# Fitting an antibody to a bacterial DUF1488 protein

A phenylalanine follows a loop stretch of glycines and aspartates, placing an oily ring right beside acidic side chains. It marks a mixed binding site of strands, helices and loops on our target, a bacterial DUF1488 domain-containing protein.

Target sequence: MDAELSGEFSVCQFFEDGSYEYVRRFVGAEEAVRAARHYTSNVAAKTGIVRRVIIVDGGDFTNFEWRYGQGVTYPVEARGRQ

Starting antibody Fv: VH: QVQLQESGPGLVKPSETLSLTCTVSGFSVSSNILHWVRQAPGKGLEWLGVISFLELTVYNTPFTSRLTISVDTSKNQFSLKLSSVTAADTAVYYCARQYQSALSHWGQGTLVTVSS VL: EIVLTQSPDFQSVTPKEKVTITCRASQSVSKYLHWYQQKPDQSPKLLIKHASQLASGIPSRFSGSGSGTDFTLTINSLEAEDAATYYCQQARRYLFTFGQGTKLEIK

Folding the sequences together gives this model.
């Protein structure tokens, strides 16, 4: 596989004080989704200690965003029923 | 070696549903963000929609009521269904893979003609 | 919706000459502007991503510049095989949009 097919996604969580940490770096979409599901639904996310979780690609473009109190905020307009 | 290939009927009657499948190899549909784009004969490229993380879909505004994009992980395929088609839906349909927000790999395209 | 307007719509050019194609966005897209080449009867091919980054396997005679709303694709020393239609595409956010295209023909 060439470099364009390797894991390009990183998952970052942001805390209420503005600090952040990467919980995954340069993984595939399946692992990024597993991490995002966990880090948006754990105790820290439910209590607001974690305020934002994103999935970013290798070009620093945000492909997914969740915010405390709002849920998934990107992509907007998802028809994610069913 | 990354490959995408569209397949489906080349002729669809008006008011019916256009249904296409993109078969991919060299990567997993579950590990990637995947798009459909079309091009009417002699016209420019028109973005139809994307299936992203968590199977979240985003559709271009004119298609929100008629378009469904879905994935079949077991067959390593994703698909497009466009309902209530008219002659305006005649186009070459492409599937494409996203890398760093660009459409880095495209299928060969398949012409679908909507004709009574 | 972010509208992309390309200029010119059509240009007839001589091999070895420098060609410049512009793309103007209706609102800022930062660096999230990509360029594609489509030869007759072929699928589009990514040329440049993020305004200026050459895609894998693309010859160095292609270059891109710009940020915000005004972007340029340059072909330095045009070759006959560069006869094609060129599209810009914004990816600042979904919904993705394409410019109307610029067709280059060889004299």
């Amino acid at each position: 596989m060439d470099a364009e097919l390797s894991g390009e996604f990183s998952v970052c969580q942001f805390f209420e004080d503005g600090s952040y940490e990467y919980v995954r770096r340069f993984v595939g979409a399946e692992e990024a989704v597993r991490a995002a599901r966990h880090y948006t639904s754990n105790v820290a996310a439910k209590t607001g200690i974690v305020r934002r979780v994103i999935i970013v690609d290798g070009g620093d473009f945000t492909n997914f965003e969740w915010r405390y109190g709002q849920g998934v905020t990107y992509p907007v307009e998802a028809r994610g029923r069913q | 070696q990354v490959q995408l290939q569209e397949s489906g009927p080349g002729l669809v009657k008006p008011s019916e549903t256009l249904s296409l499948t993109c078969t991919v190899s060299g990567f997993s549909v579950s590990s990637n963000i995947l798009h459909w784009v079309r091009q009417a004969p002699g016209k420019g490229l028109e973005w139809l929609g994307v299936i992203s993380f968590l199977e979240l879909t985003v559709y271009n505004t004119p298609f929100t009521s008629r378009l469904t994009i879905s994935v079949d992980t077991s067959k390593n395929q994703f698909s497009l269904k466009l309902s209530s088609v008219t002659a305006a839906d005649t186009a070459v349909y492409y599937c494409a893979r996203q890398y760093q927000s660009a459409l880095s790999h495209w299928g060969q395209g398949t012409l679908v003609t909507v004709s009574s | 919706e972010i509208v992309l307007t390309q200029s010119p719509d059509f240009q007839s050019v001589t091999p070895k000459e420098k060609v410049t194609i512009t793309c103007r966005a209706s609102q800022s897209v930062s660096k999230y502007l990509h360029w594609y080449q489509q030869k007759p009867d072929q699928s589009p091919k990514l040329l440049i991503k993020h305004a200026s980054q050459l895609a894998s396997g693309i010859p160095s005679r292609f270059s891109g510049s710009g940020s915000g709303t005004d972007f340029t694709l340059t072909i330095n020393s045009l070759e006959a095989e560069d006869a094609a239609t060129y599209y810009c595409q914004q990816a600042r956010r979904y919904l993705f949009t394409f410019g109307q295209g610029t067709k280059l023909e060889i004299k």

All structures here are predicted, and every effect comes from a computed assessment of the interface rather than a measurement.

Each mutant is built on the best design so far, called the reference, and compared with it. Antibody residues are labelled VH or VL and numbered sequentially along each chain; residues without either label belong to the target.

## VH Q100N and VL Y32L

Together, VH Q100N and VL Y32L leave the ranking about the same. In CDR-H3, the shorter amide keeps its backbone hydrogen bond to E8 and trades contact with G59 for a hydrogen bond to the G58 backbone. In CDR-L1, leucine only grazes that target loop, as tyrosine did. Neither mutation is kept.

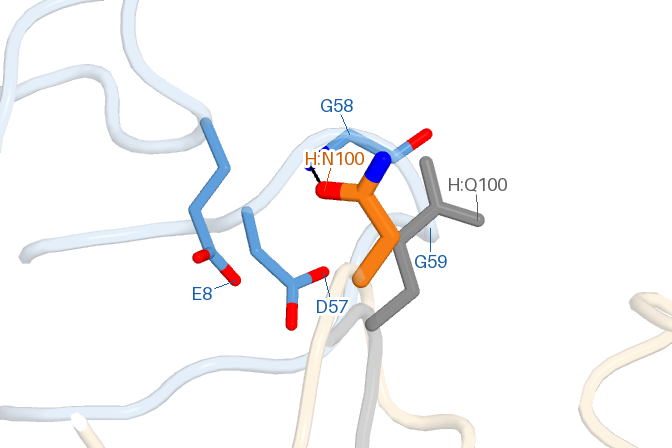
VH Q100N beside target E8, D57, G58 and G59, with the old side chain gray, the new one orange and target residues blue. Here and below, any dashes link polar atoms that lie close in one sampled model; the text counts only contacts that most of the models share.

## VL Y94L

VL Y94L ranks level with the reference and is set aside. This CDR-L3 position still touches P75 and hydrogen-bonds through its backbone to Y74, but no longer rests against Y74. New hydrogen bonds elsewhere may offset the missing ring.

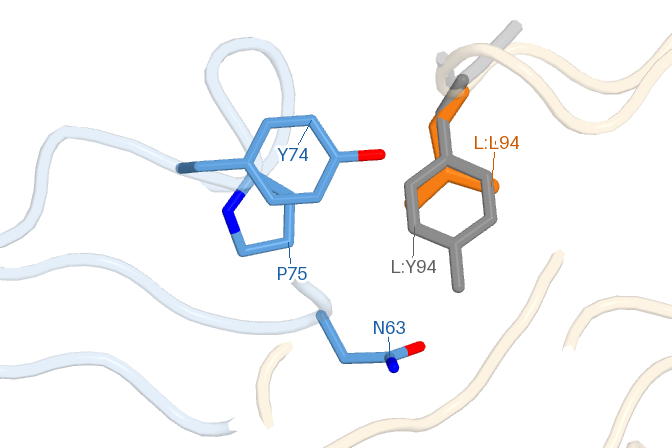
VL Y94L with target N63, Y74 and P75.

## VH Y99I

The predicted effect of VH Y99I is negative. The CDR-H3 tyrosine lies against E4 and E8, whereas isoleucine meets L5 instead. A broad ring with a polar tip may suit these glutamates better than a branched hydrocarbon does, and tyrosine stays.

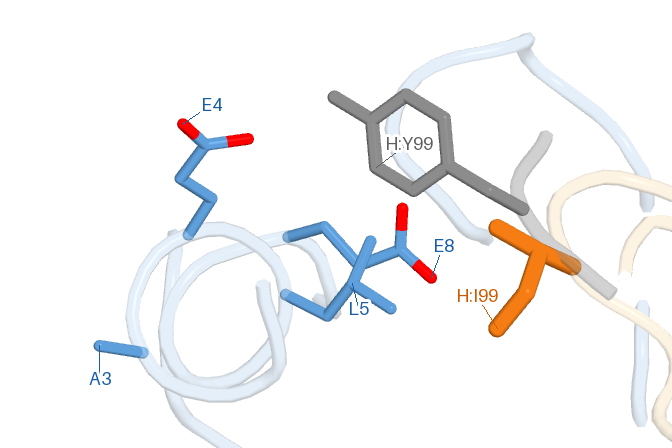
VH Y99I with target A3, E4, L5 and E8.

## VL K31H

VL K31H makes no appreciable difference to the ranking. The CDR-L1 lysine only skims G59, and histidine finds no stable contact, so there is probably little to lose. The reference is unchanged.

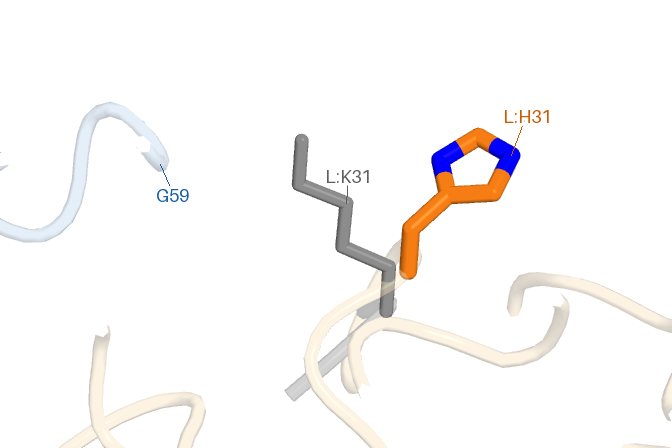
VL K31H near target G59.

## VH L54F

VH L54F ranks higher and becomes the reference. Leucine in CDR-H2 already sits against V33 and R37 on a target helix and F64 on a strand. Phenylalanine keeps these neighbours and also reaches A36, suggesting that the larger ring fills this mostly hydrophobic patch more completely. Farther away, VH T68 gains a hydrogen bond to R79.

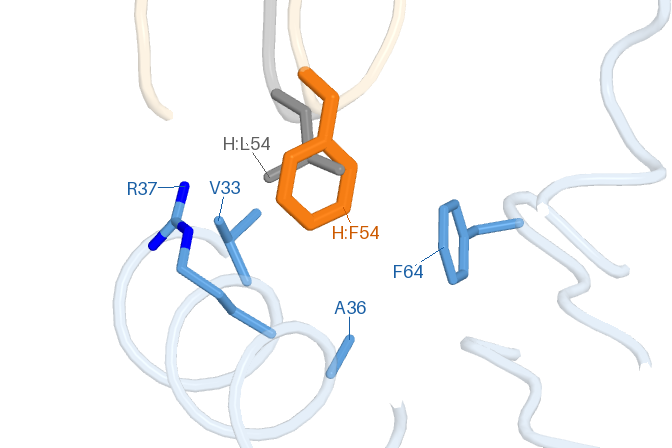
VH L54F with target V33, A36, R37 and F64.

## VH I33H and VH S52L

Combining VH I33H with VH S52L lowers the ranking, and both are dropped. In CDR-H1, histidine hydrogen-bonds to N63, which isoleucine simply touched, and also meets F9. In CDR-H2, leucine reaches P75 where serine brushed N63.

Despite these additions, VH F54 loses contact with R37 and F64. The extra bulk may shift that ring off its patch, though neither mutation can be blamed alone.

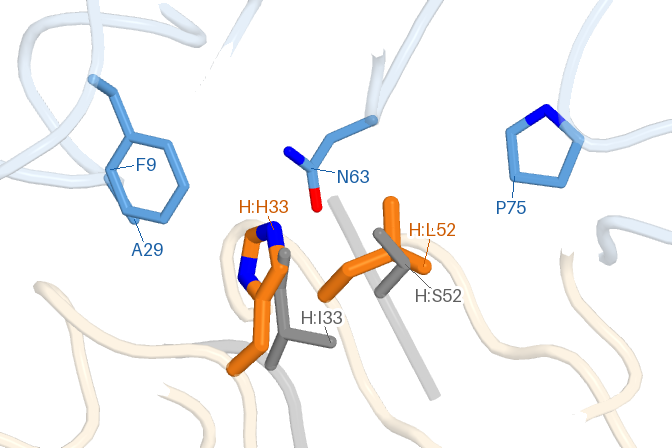
VH I33H and VH S52L with target F9, A29, N63 and P75.

## VH Q100D

VH Q100D ranks lower. Glutamine lies along D57, G58 and G59. Aspartate retains the backbone hydrogen bond to E8 and bonds to the G58 backbone, but puts a negative charge near E8 and D57. Because the similarly sized asparagine was tolerated in an earlier pair, repulsion is the likely cause. Glutamine remains.

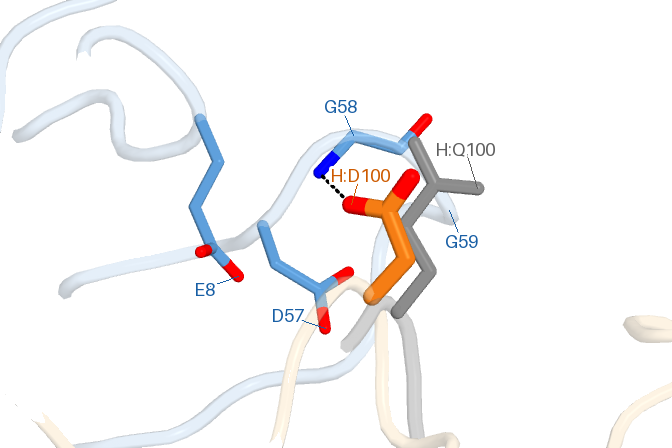
VH Q100D with target E8, D57, G58 and G59.

## VH T57I

With VH T57I, the predicted effect is neutral. Threonine and isoleucine both make only glancing contact with E77 and A78 from CDR-H2. Framework residues VH L67 and VH T68 lose their hydrogen bonds to R79 at no evident cost. The mutation is not adopted.

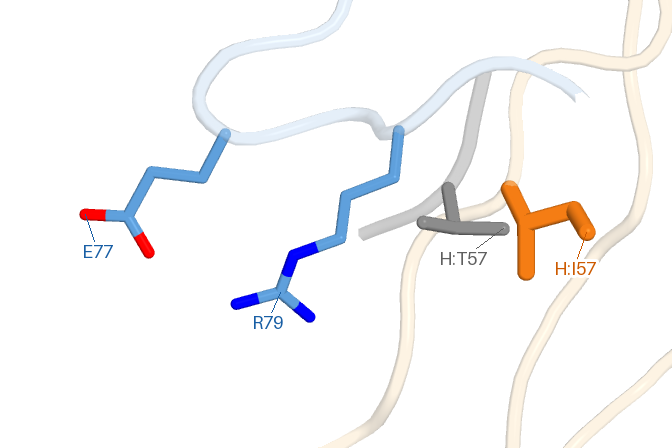
VH T57I near target E77 and R79.

## VH R97D

The charge reversal VH R97D ranks about the same as the reference. Arginine in CDR-H3 hydrogen-bonds to the E4 backbone, while aspartate has no lasting contact. VH V2 also parts from L5, and VH Y99 from E4. The contacts do not explain why these losses are tolerated. Arginine is retained.

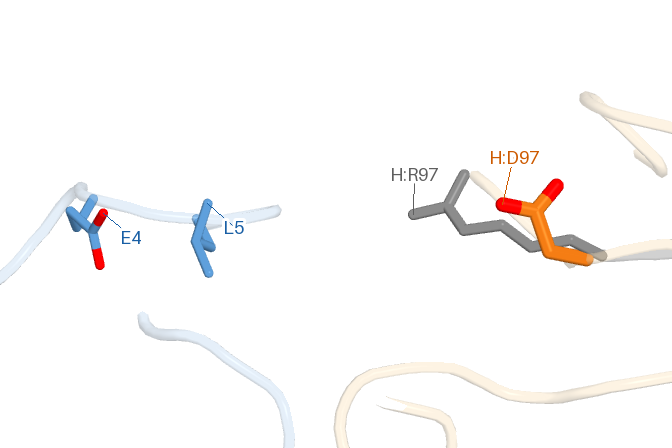
VH R97D near target E4 and L5.

## VH T57R

VH T57R leaves the ranking essentially unchanged and is not kept. Where threonine brushed E77 and A78, arginine makes a backbone hydrogen bond to E77, but its positive charge finds no salt bridge. The framework bonds to R79 disappear again.

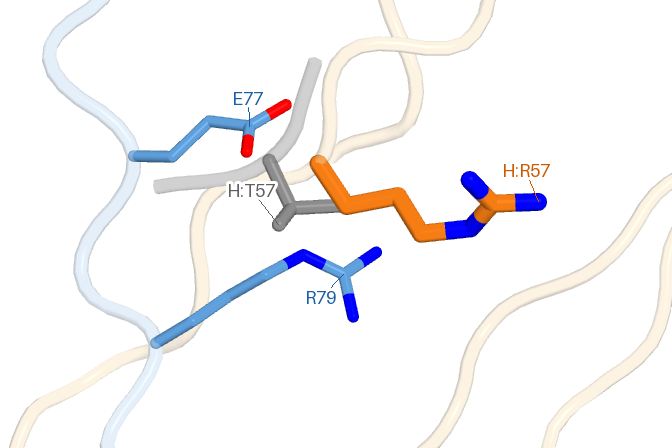
VH T57R near target E77 and R79.

## VH T57N

VH T57N also ranks alongside the reference, so threonine stays. Asparagine skims E77 and A78 as threonine did, along with R79. With hydrophobic, charged and polar replacements all neutral, this side chain appears to matter little.

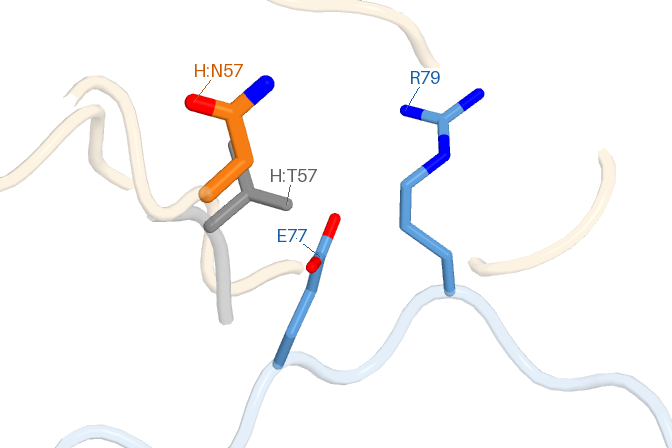
VH T57N near target E77 and R79.

## VH S101L

The predicted effect of VH S101L is strongly negative. Both serine and leucine touch F61, the phenylalanine beside the glycine-rich loop. With leucine, however, neighbouring VH Q100 loses its backbone hydrogen bond to E8, and VH L56 leaves P75.

This CDR-H3 position probably has little room, so a bulky side chain disturbs the wider fit. A new salt bridge from VH E55 to R81 does not rescue the mutant, which is discarded.

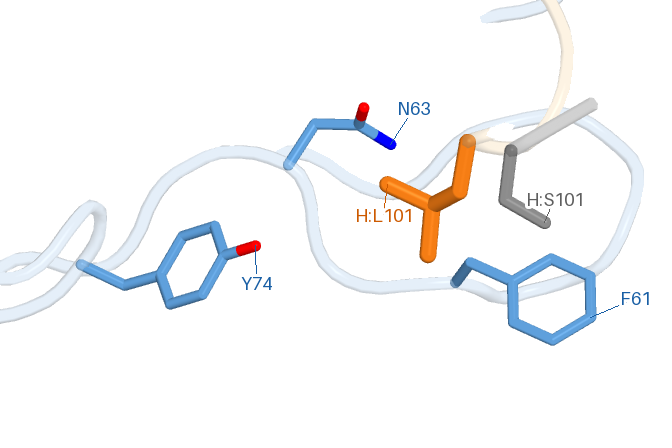
VH S101L with target F61, N63 and Y74.

## VH S31N

VH S31N has a positive predicted effect and joins VH L54F in the reference. Serine in CDR-H1 rests against E30. Asparagine touches G28, forms a backbone-to-backbone hydrogen bond with A29, and adds hydrogen bonds to the backbone of A29 and E30.

Backbone groups at the start of a helix often lack partners, which may be why an amide suits this spot. VH F53 also gains contact with F64.

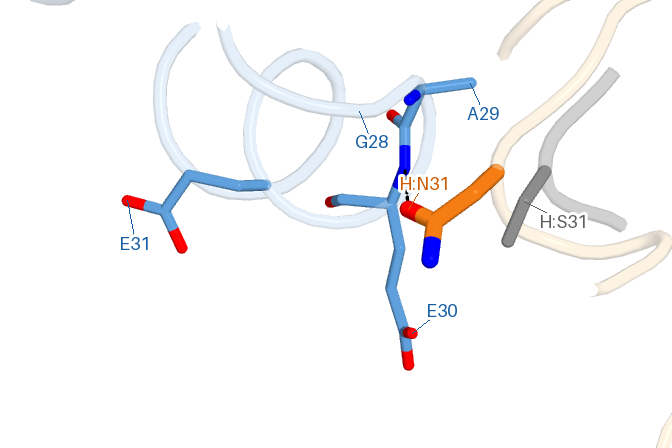
VH S31N with target G28, A29, E30 and E31.

## VH Y99R

VH Y99R ranks lower and is dropped. Arginine stays against E8 but loses tyrosine's contact with E4, and it forms no salt bridge with either. As with isoleucine, the result suggests that tyrosine's shape matters here, and that an opposite charge cannot stand in for it.

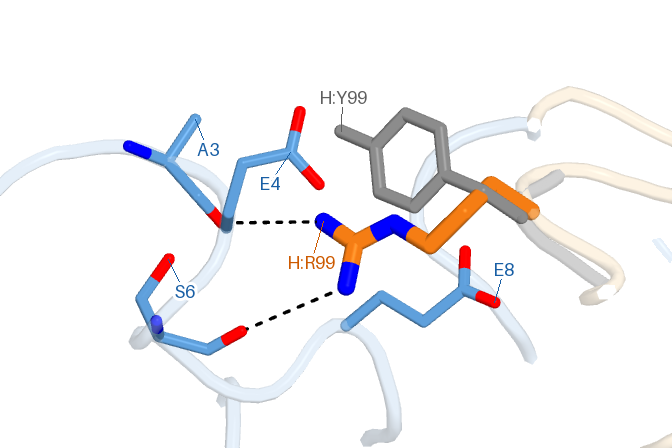
VH Y99R with target A3, E4, S6 and E8.

## VH F53W and VL K31V

The mutant carrying VH F53W and VL K31V ranks far lower and is rejected. In the reference, VH F53 of CDR-H2 nestles among F9, A29, V33, I55, N63 and F64, while VL K31 just brushes G59.

The mutant cannot be placed reliably on the target, so its contacts are unknown. Tryptophan may be too large for that enclosed space, but the pair does not isolate its effect.

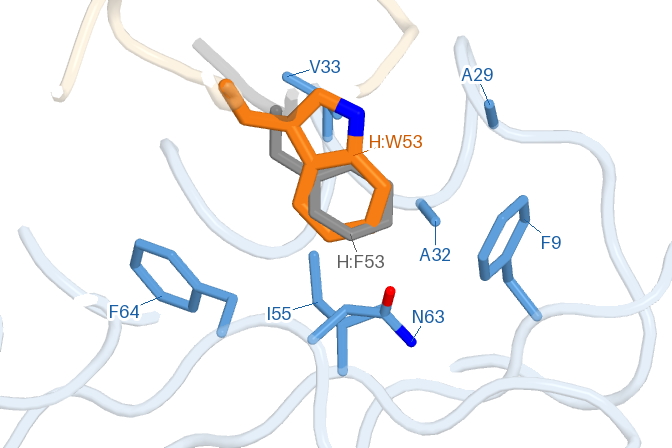
VH F53W with target F9, A29, A32, V33, I55, N63 and F64.

## VH Y99H and VH Q100L

For VH Y99H with VH Q100L, the predicted effect is negative. Histidine hydrogen-bonds to E8 but gives up E4. Leucine keeps the backbone bond to E8 and lies against D57 and G58, where glutamine met G58 and G59.

The decline fits the other replacements of VH Y99, although a hydrocarbon beside acidic D57 could contribute. Neither mutation is carried forward.

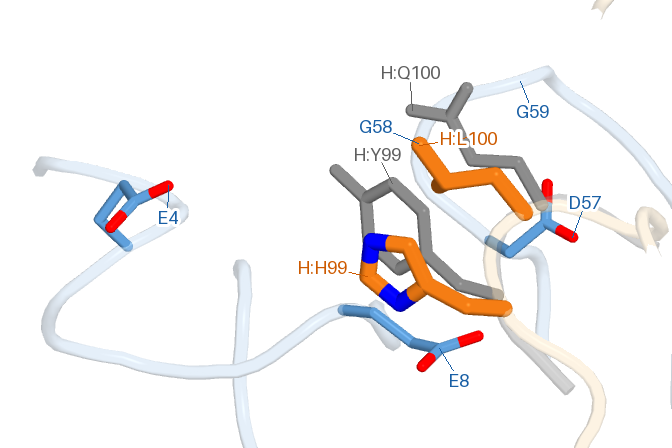
VH Y99H and VH Q100L with target E4, E8, D57, G58 and G59.

## VH H105R and VL L95P

Pairing VH H105R with VL L95P raises the ranking, and both enter the reference. Histidine in CDR-H3 hardly reached E4, whereas arginine forms a salt bridge with D2. In CDR-L3, neither leucine nor proline holds a target contact.

Elsewhere, VH S104 gains a hydrogen bond to E4 and VL K31 to the G59 backbone, while VH S30 lets go of E30. The salt bridge is a plausible source of the gain, but proline could also help by shaping its loop, and the two effects cannot be separated.

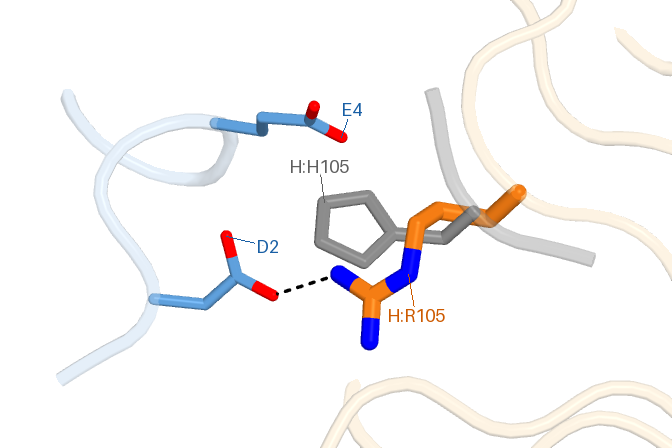
VH H105R with target D2 and E4.

## The resulting design

The best design carries VH S31N, VH L54F, VH H105R and VL L95P. It ranks far higher than the starting antibody, and its interface is predicted with confidence.

Final sequences: VH: QVQLQESGPGLVKPSETLSLTCTVSGFSVSNNILHWVRQAPGKGLEWLGVISFFELTVYNTPFTSRLTISVDTSKNQFSLKLSSVTAADTAVYYCARQYQSALSRWGQGTLVTVSS VL: EIVLTQSPDFQSVTPKEKVTITCRASQSVSKYLHWYQQKPDQSPKLLIKHASQLASGIPSRFSGSGSGTDFTLTINSLEAEDAATYYCQQARRYPFTFGQGTKLEIK

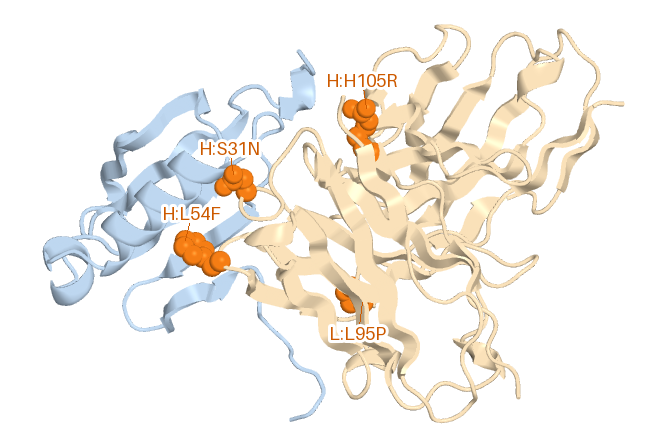
The whole final complex, with the target pale blue, the antibody pale orange and side chains that differ from the start as orange spheres.

## What this target wants from a binder

The predictions favor a hydrophobic centre built on CDR-H2. Phenylalanine at VH 53 sits against F9, V33 and I55, and phenylalanine at VH 54 covers V33, A36, R37 and F64. Nearby, VH L56, VH V58 and VL Y94 meet P75.

Around that centre, they favor asparagine at VH 31 beside A29 and E30, although its hydrogen bonds do not persist in the final model. CDR-H3 fares best with tyrosine at VH 99, a neutral amide at VH 100 and a small serine at VH 101 facing F61. Arginine at VH 105, reaching D2, is favored in combination with proline at VL 95. VH 57 accepts varied chemistry without benefit.

The changes to avoid, by these predictions, are negative charge at VH 100, bulk at VH 101 and replacement of VH Y99. Larger side chains at VH 33, VH 52 and VH 53 also deserve caution, though that evidence comes only from paired mutations.